# Substitutions in a minibinder against a bacterial four helix bundle protein

The target was a bacterial four helix bundle protein.

Target sequence: MQDYHQLDIWNRAMDYAVAVYEFVASLPEQEKYNLASQLRRAVTSAPLNIAEGCGAASNTEFGRFLGYAYRSLKEVVTALELCERLYRSLPPDRMHSLINEGNQISKMTYGLMQKVDPGDHLR

Starting binder sequence: GKMPVDEIVKLAEHQFPDFKKTGITKDFLKELEKEADKIENPEKKVEFILNSKLIKEAKKKMEDQDFKMLAIHIIFGLGADPKIGFKLLNQ

The predicted pose of the binder on its target:
Amino acid sequence: MQDYHQLDIWNRAMDYAVAVYEFVASLPEQEKYNLASQLRRAVTSAPLNIAEGCGAASNTEFGRFLGYAYRSLKEVVTALELCERLYRSLPPDRMHSLINEGNQISKMTYGLMQKVDPGDHLR
Amino acid sequence: GKMPVDEIVKLAEHQFPDFKKTGITKDFLKELEKEADKIENPEKKVEFILNSKLIKEAKKKMEDQDFKMLAIHIIFGLGADPKIGFKLLNQ
């Protein structure tokens, strides 16, 4: 039953990537090649690394790809928090929703990282 | 959503260090957009985009993960479904 949780994080990460892509269009023009660019790259990386990990030959390899996805999600959340601080006109409920979803996916990803290394709880 | 093809190129040049090696230009994407817009089936539209000459060749000119991210950027920018793109790129 644990395998379909991996599909859940992947599907949520895909939907999240689309939502963030749509969001960055609302950032001011000066961010087009700055925060918006950073957000697009980081948020796309997450579902791709989750998928790569699902095909991995070992738990160590799977955990490594999940680690990459986790870091990309933390980067997205941090950049969104910066957007919120820089631009008070951004809708707060939309910002809180995007930040919360990023944090939820990252928690699930981290939890899976801990599970794929049975008998070794190092992080 | 859909963005002007010149913006797709400018953002790709900024986001992907190896983008210039691909030879993908505004003119190439304009023609690609024109043909992709004729395709109503979302799966066939994404397949058409991914199988175009310069995008197919770009796979050999970039790191695999960077290529996949570029492909998603182009699919989204041309108004096609990025979720289908994620599926096809990870088969």

All structures and changes in binding were computed, not measured.

## Helix 5 and the chain ends

The first round put valine in place of Gln65 and leucine in place of Lys68 in binder helix 5. Gln65 had grazed target Leu48, Asn49 and Glu52, while Lys68 had rested against Leu48. The predicted grip loosened greatly, and the starting design was retained. No reliable pose emerged, and neither substitution could be blamed individually.

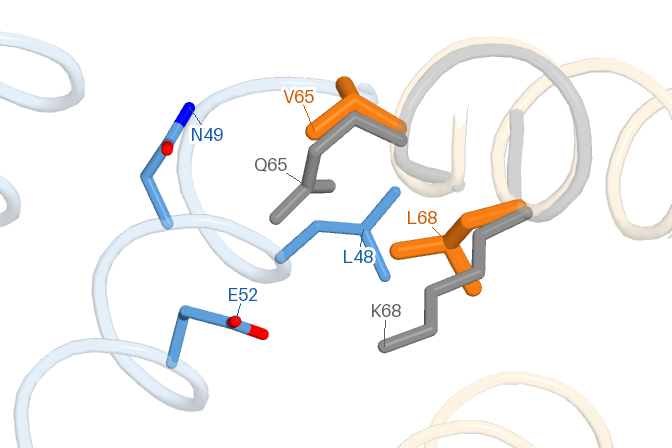
Valine and leucine in place of Gln65 and Lys68, overlaid on the earlier pose near target Leu48, Asn49 and Glu52, with old side chains gray, new ones orange and target residues blue. Throughout, dashed lines are the polar contacts of just the one model drawn; the text goes by what most predictions agree on, which may be fewer bonds.

Next came threonine in place of Phe76, whose ring had lain against target Tyr21 and Glu22. Versus the best design so far, predicted binding was weaker, and phenylalanine stayed. The variant could not be placed with confidence; threonine was probably too small to cover this patch.

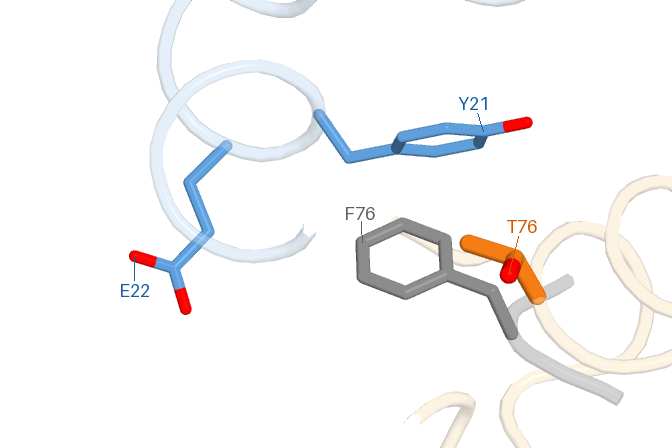
Threonine in place of Phe76, beside target Tyr21 and Glu22.

Alanine in place of Gly1 altered a loop residue with no lasting target contact. Computed affinity seemed unchanged, and glycine was retained. Alanine likewise made no steady contact.

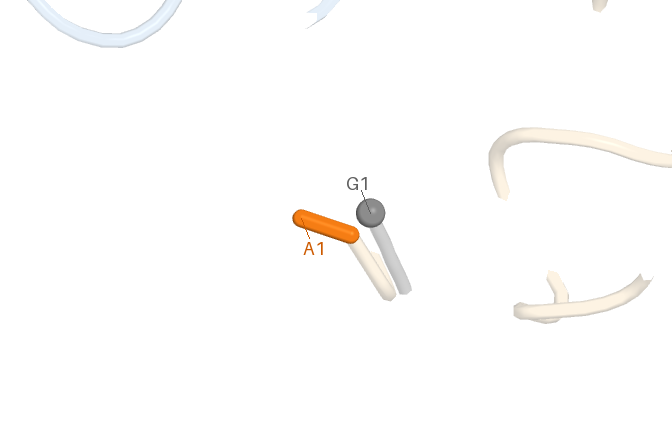
Alanine in place of Gly1, with no target residue nearby.

In helix 6, arginine was tried in place of Lys87, which had brushed target Trp10. With this substitution, the binder was predicted to bind about as before, and lysine stayed. Arginine only skimmed target Trp10 and Met14, apparently too lightly to matter.

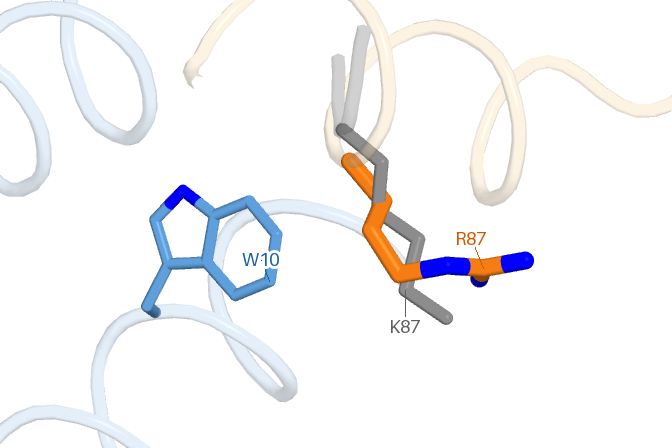
Arginine in place of Lys87, near target Trp10.

## Helix 1 and the surface around target Leu48

The fifth round combined tryptophan in place of Glu7 with histidine in place of Gln15, both in helix 1. Glu7 had formed a salt bridge with target Lys32. Gln15 had contacted target Ser37, hydrogen-bonded to Arg40 and made a backbone hydrogen bond with Arg41. The modelled grip loosened sharply, and both substitutions were discarded. Without a dependable pose, the loss could not be traced to particular contacts.

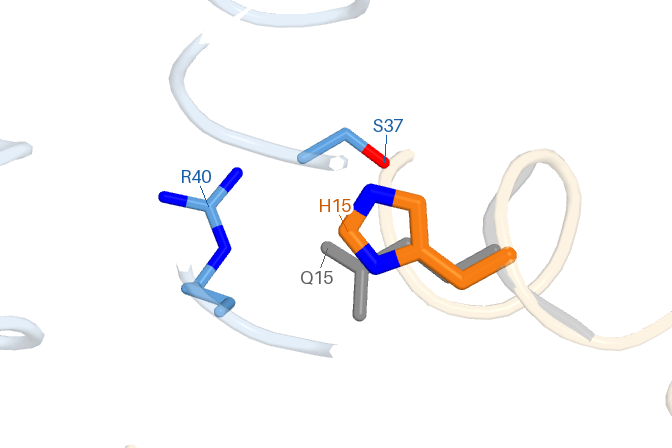
Histidine in place of Gln15, overlaid on the earlier pose near target Ser37 and Arg40.

Serine in place of Lys68 shortened a side chain that had leaned on target Leu48. Predicted binding was roughly equivalent to that of the best design so far, which stood. Serine still met Leu48, and binder Gln65 settled against it too, suggesting that lysine's length and charge were dispensable.

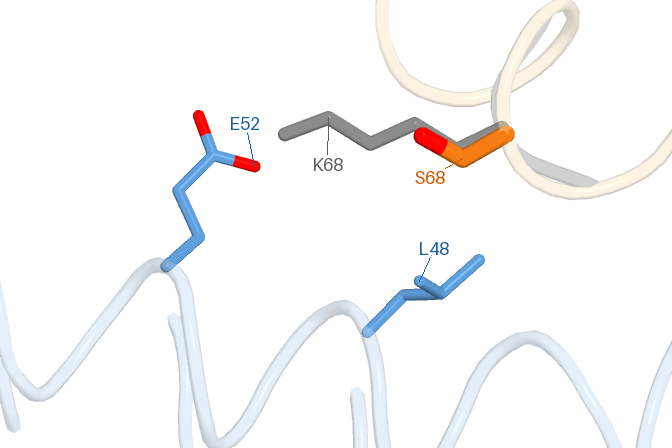
Serine in place of Lys68, near target Leu48 and Glu52.

Tryptophan in place of Glu7 was then tested alone, removing the acid paired with target Lys32. Computed affinity appeared lower, and glutamate stayed. The pose was uncertain, but the lost salt bridge was a plausible cause. The drop was smaller than in the fifth round, implying that His15 had added to that loss.

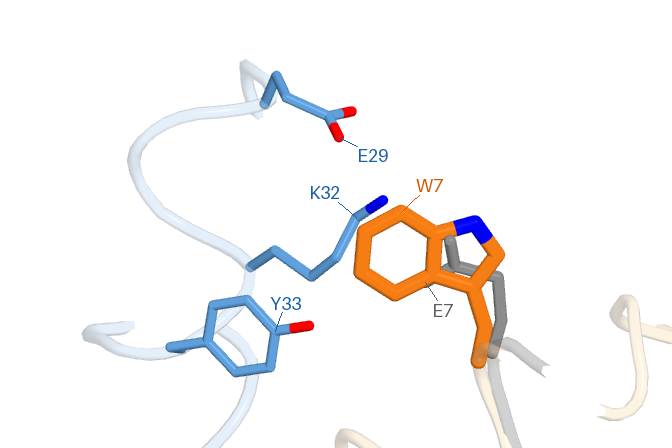
Tryptophan in place of Glu7, near target Glu29, Lys32 and Tyr33.

The next round paired valine in place of Gln15 with methionine in place of Lys87. Gln15 had engaged target Ser37, Arg40 and Arg41, whereas Lys87 had scarcely reached Trp10. Once both were introduced, the binder was predicted to bind more loosely, and neither was kept. No trustworthy pose was obtained. Valine's inability to form side-chain hydrogen bonds may have mattered, although its effect was not isolated.

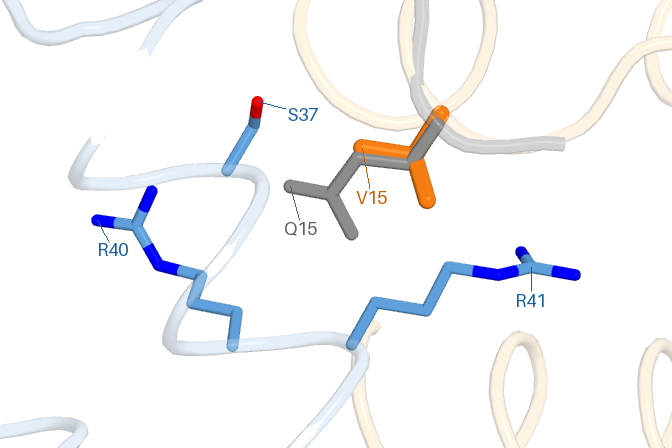
Valine in place of Gln15, near target Ser37, Arg40 and Arg41.

Glutamate in place of Gln15 put a charge on the hydrogen-bonding partner of target Arg40. The predicted grip tightened, and this variant became the best design so far. Glu15 formed a salt bridge with Arg40 and preserved the Ser37 and Arg41 contacts, while binder Gln65 came to rest on target Leu48. Glutamate probably suited this basic patch by complementing its charge while keeping glutamine's shape.

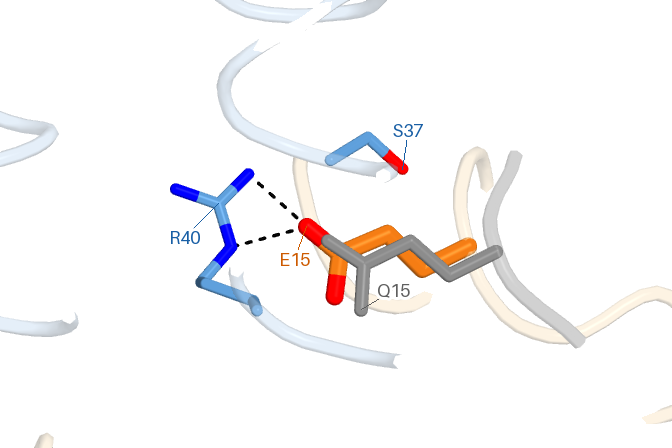
Glutamate in place of Gln15, beside target Ser37 and Arg40.

Glutamate in place of Asn90 changed a helix 6 residue that had sat against target Ala51. Against the best design so far, modelled binding was comparable, and asparagine remained. Glu90 kept that contact and added packing and a backbone hydrogen bond with target Tyr4, without evident benefit.

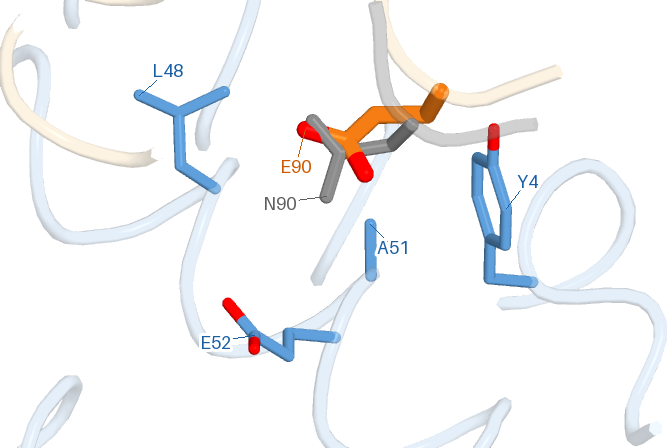
Glutamate in place of Asn90, near target Tyr4, Leu48, Ala51 and Glu52.

## The face spanning target Tyr21, Arg40 and Arg41

The eleventh round put phenylalanine in place of His73, a helix 5 residue that had grazed target Tyr21. Predicted affinity seemed higher, and the substitution was carried forward. Phe73 lay against target Arg40, although contacts of binder Leu11 with Arg40 and binder Gln65 with Leu48 were lost. The larger ring may have offered arginine a better packing surface.

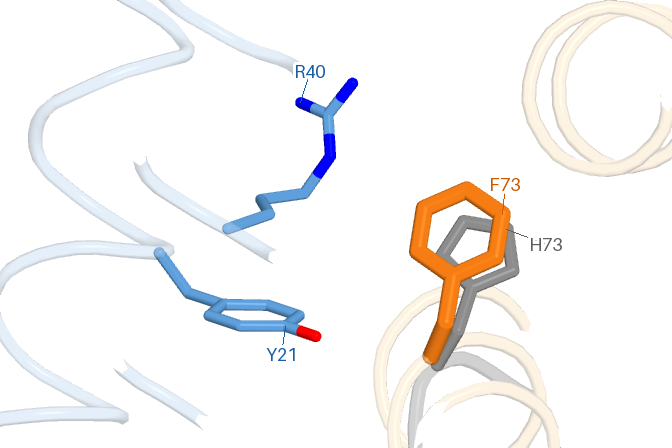
Phenylalanine in place of His73, near target Tyr21 and Arg40.

Isoleucine in place of Phe73 then exchanged that ring on target Arg40 for a branched side chain. So altered, the binder was expected to bind far more loosely, and phenylalanine stayed. Ile73 only brushed target Tyr21. Binder Glu15 switched its salt bridge from Arg40 to Arg41, and binder Leu11 traded contact with Lys32 for Arg40. Hydrophobicity alone thus appeared insufficient without the ring's shape and reach.

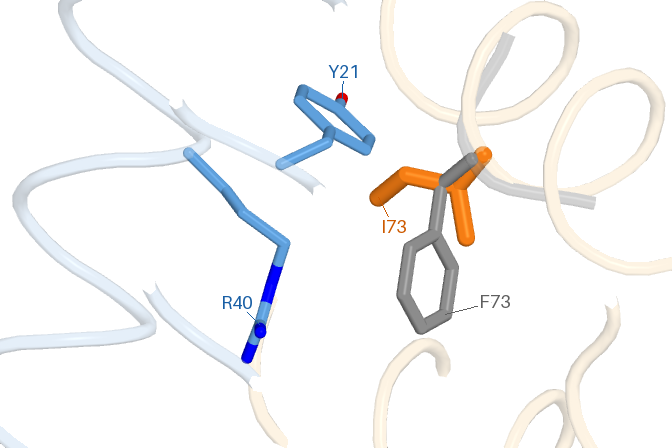
Isoleucine in place of Phe73, near target Tyr21 and Arg40.

Helix 5 next received glutamate in place of Asp66 and lysine in place of Met69. Asp66 had formed a salt bridge with target Arg41, and Met69 had covered target Thr44 and Ser45. The computed grip tightened, and both were carried forward. Glu66 kept the bridge, while Lys69 kept the packing and hydrogen-bonded to Ser45, despite lying near the like charge of Arg41. Elsewhere, binder Glu15 nestled against both arginines, binder Gln65 hydrogen-bonded to target Glu52, and binder Asp64 no longer lay close to that acid. Better polar pairing probably helped, but neither substitution could be credited alone.

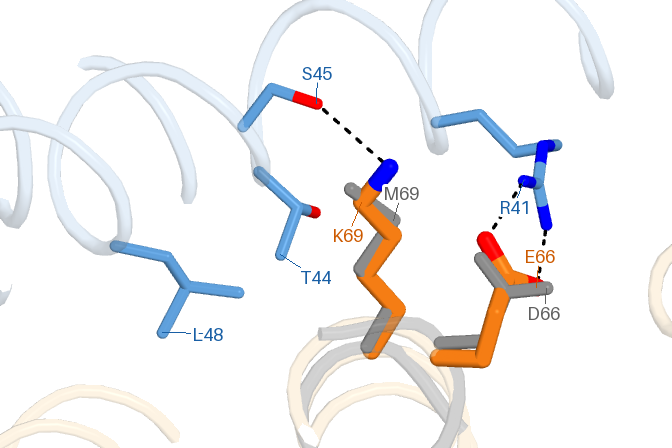
Glutamate and lysine in place of Asp66 and Met69, near target Arg41, Thr44, Ser45 and Leu48.

Aspartate in place of Glu7 was combined with tryptophan in place of Ile72. By then, the old residues only lightly touched target Lys32 and Tyr21, respectively. Versus the best design so far, predicted binding was much weaker, and the pair was dropped. Asp7 formed a salt bridge with Lys32, and Trp72 spread across target Met14, Ala17, Val18, Tyr21 and Thr44. Binder Lys69 gained packing against Leu48, while binder Glu15 lost its packing against Arg40. These mostly added contacts did not explain the result, though crowding by tryptophan was possible.

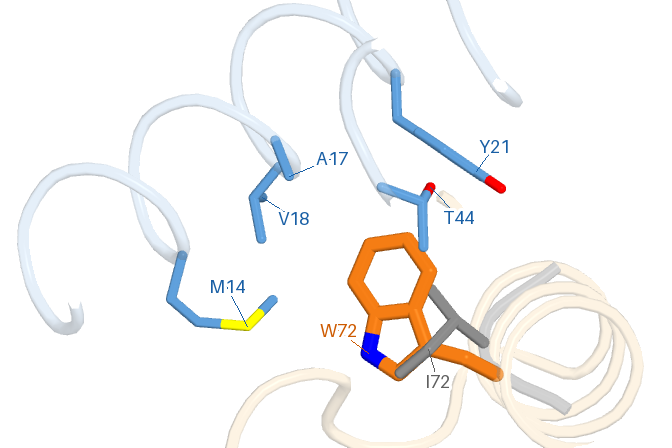
Tryptophan in place of Ile72, near target Met14, Ala17, Val18, Tyr21 and Thr44.

Glutamate in place of Phe16 altered a loop residue that had skimmed target Arg41. Modelled affinity appeared lower, and phenylalanine was retained. Glu16 formed a salt bridge with Arg41, but binder Glu15 and Phe73 lost packing against Arg40 and Tyr21, respectively, and binder Gln65 lost a hydrogen bond to Asn49. The ring may have helped position the surrounding interface.

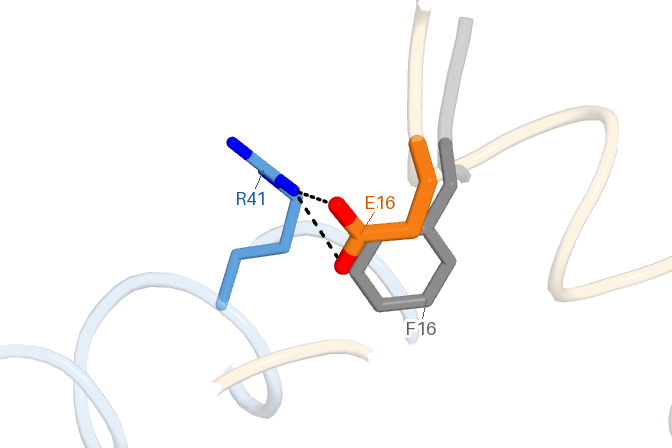
Glutamate in place of Phe16, beside target Arg41.

Tryptophan in place of Phe76 enlarged the ring lying on target Tyr21 and Glu22. With it, the binder was predicted to bind much as before, and phenylalanine stayed. Trp76 rested on Tyr21 alone, while binder Lys83 gained contact with target Val18. Either aromatic side chain apparently sufficed.

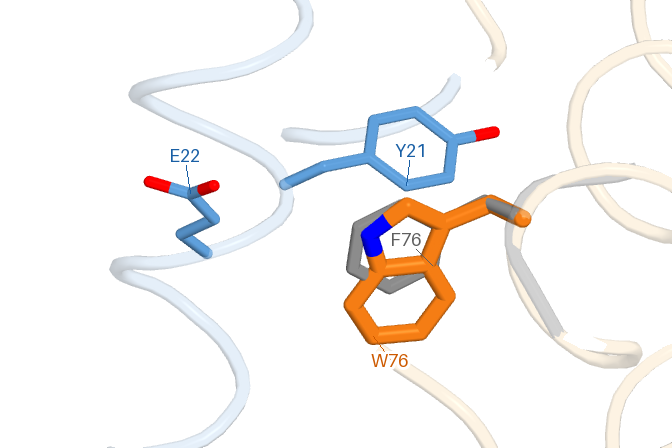
Tryptophan in place of Phe76, beside target Tyr21 and Glu22.

## The whole interface

The best design overall carried Glu15, Glu66, Lys69 and Phe73. It had a confidently modelled interface and was predicted to bind far better than the starting design.

Final binder sequence: GKMPVDEIVKLAEHEFPDFKKTGITKDFLKELEKEADKIENPEKKVEFILNSKLIKEAKKKMEDQEFKKLAIFIIFGLGADPKIGFKLLNQ

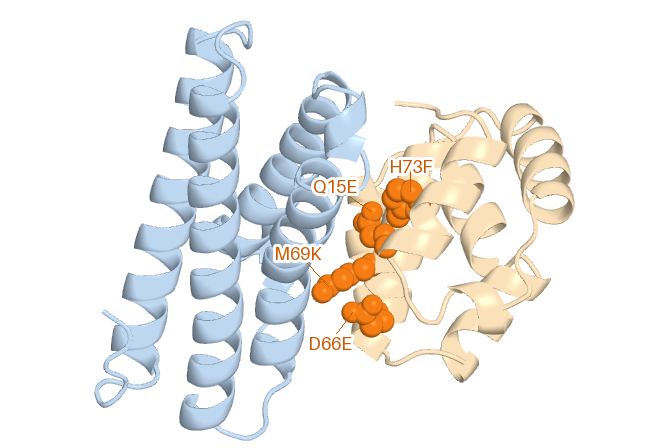
The final complex, with the target pale blue, the binder pale orange and substituted side chains as orange spheres.

The predictions favored a binder that met target Arg40 with glutamate at position 15 and phenylalanine at 73, and covered target Tyr21 with an aromatic ring at 76. They also favored Glu66 and Lys69 together, facing target Arg41, Thr44 and Ser45. Several binder residues that were never varied also carried the modelled interface: Leu11 and His14 at target Tyr33, Pro82 at Val18, Lys83 paired with Asp15, and Phe86 on the largely nonpolar patch around Met14 and Leu48.

Binder positions 1, 68, 87 and 90 tolerated the single substitutions tried, without gain. The predictions argued against replacing the rings at 16, 73 and 76 with glutamate, isoleucine and threonine, respectively, and against tryptophan at 7. Histidine or valine at 15, tryptophan at 72, and valine at 65 with leucine at 68 appeared only in disfavored pairs. Extra contacts alone did not ensure stronger predicted binding.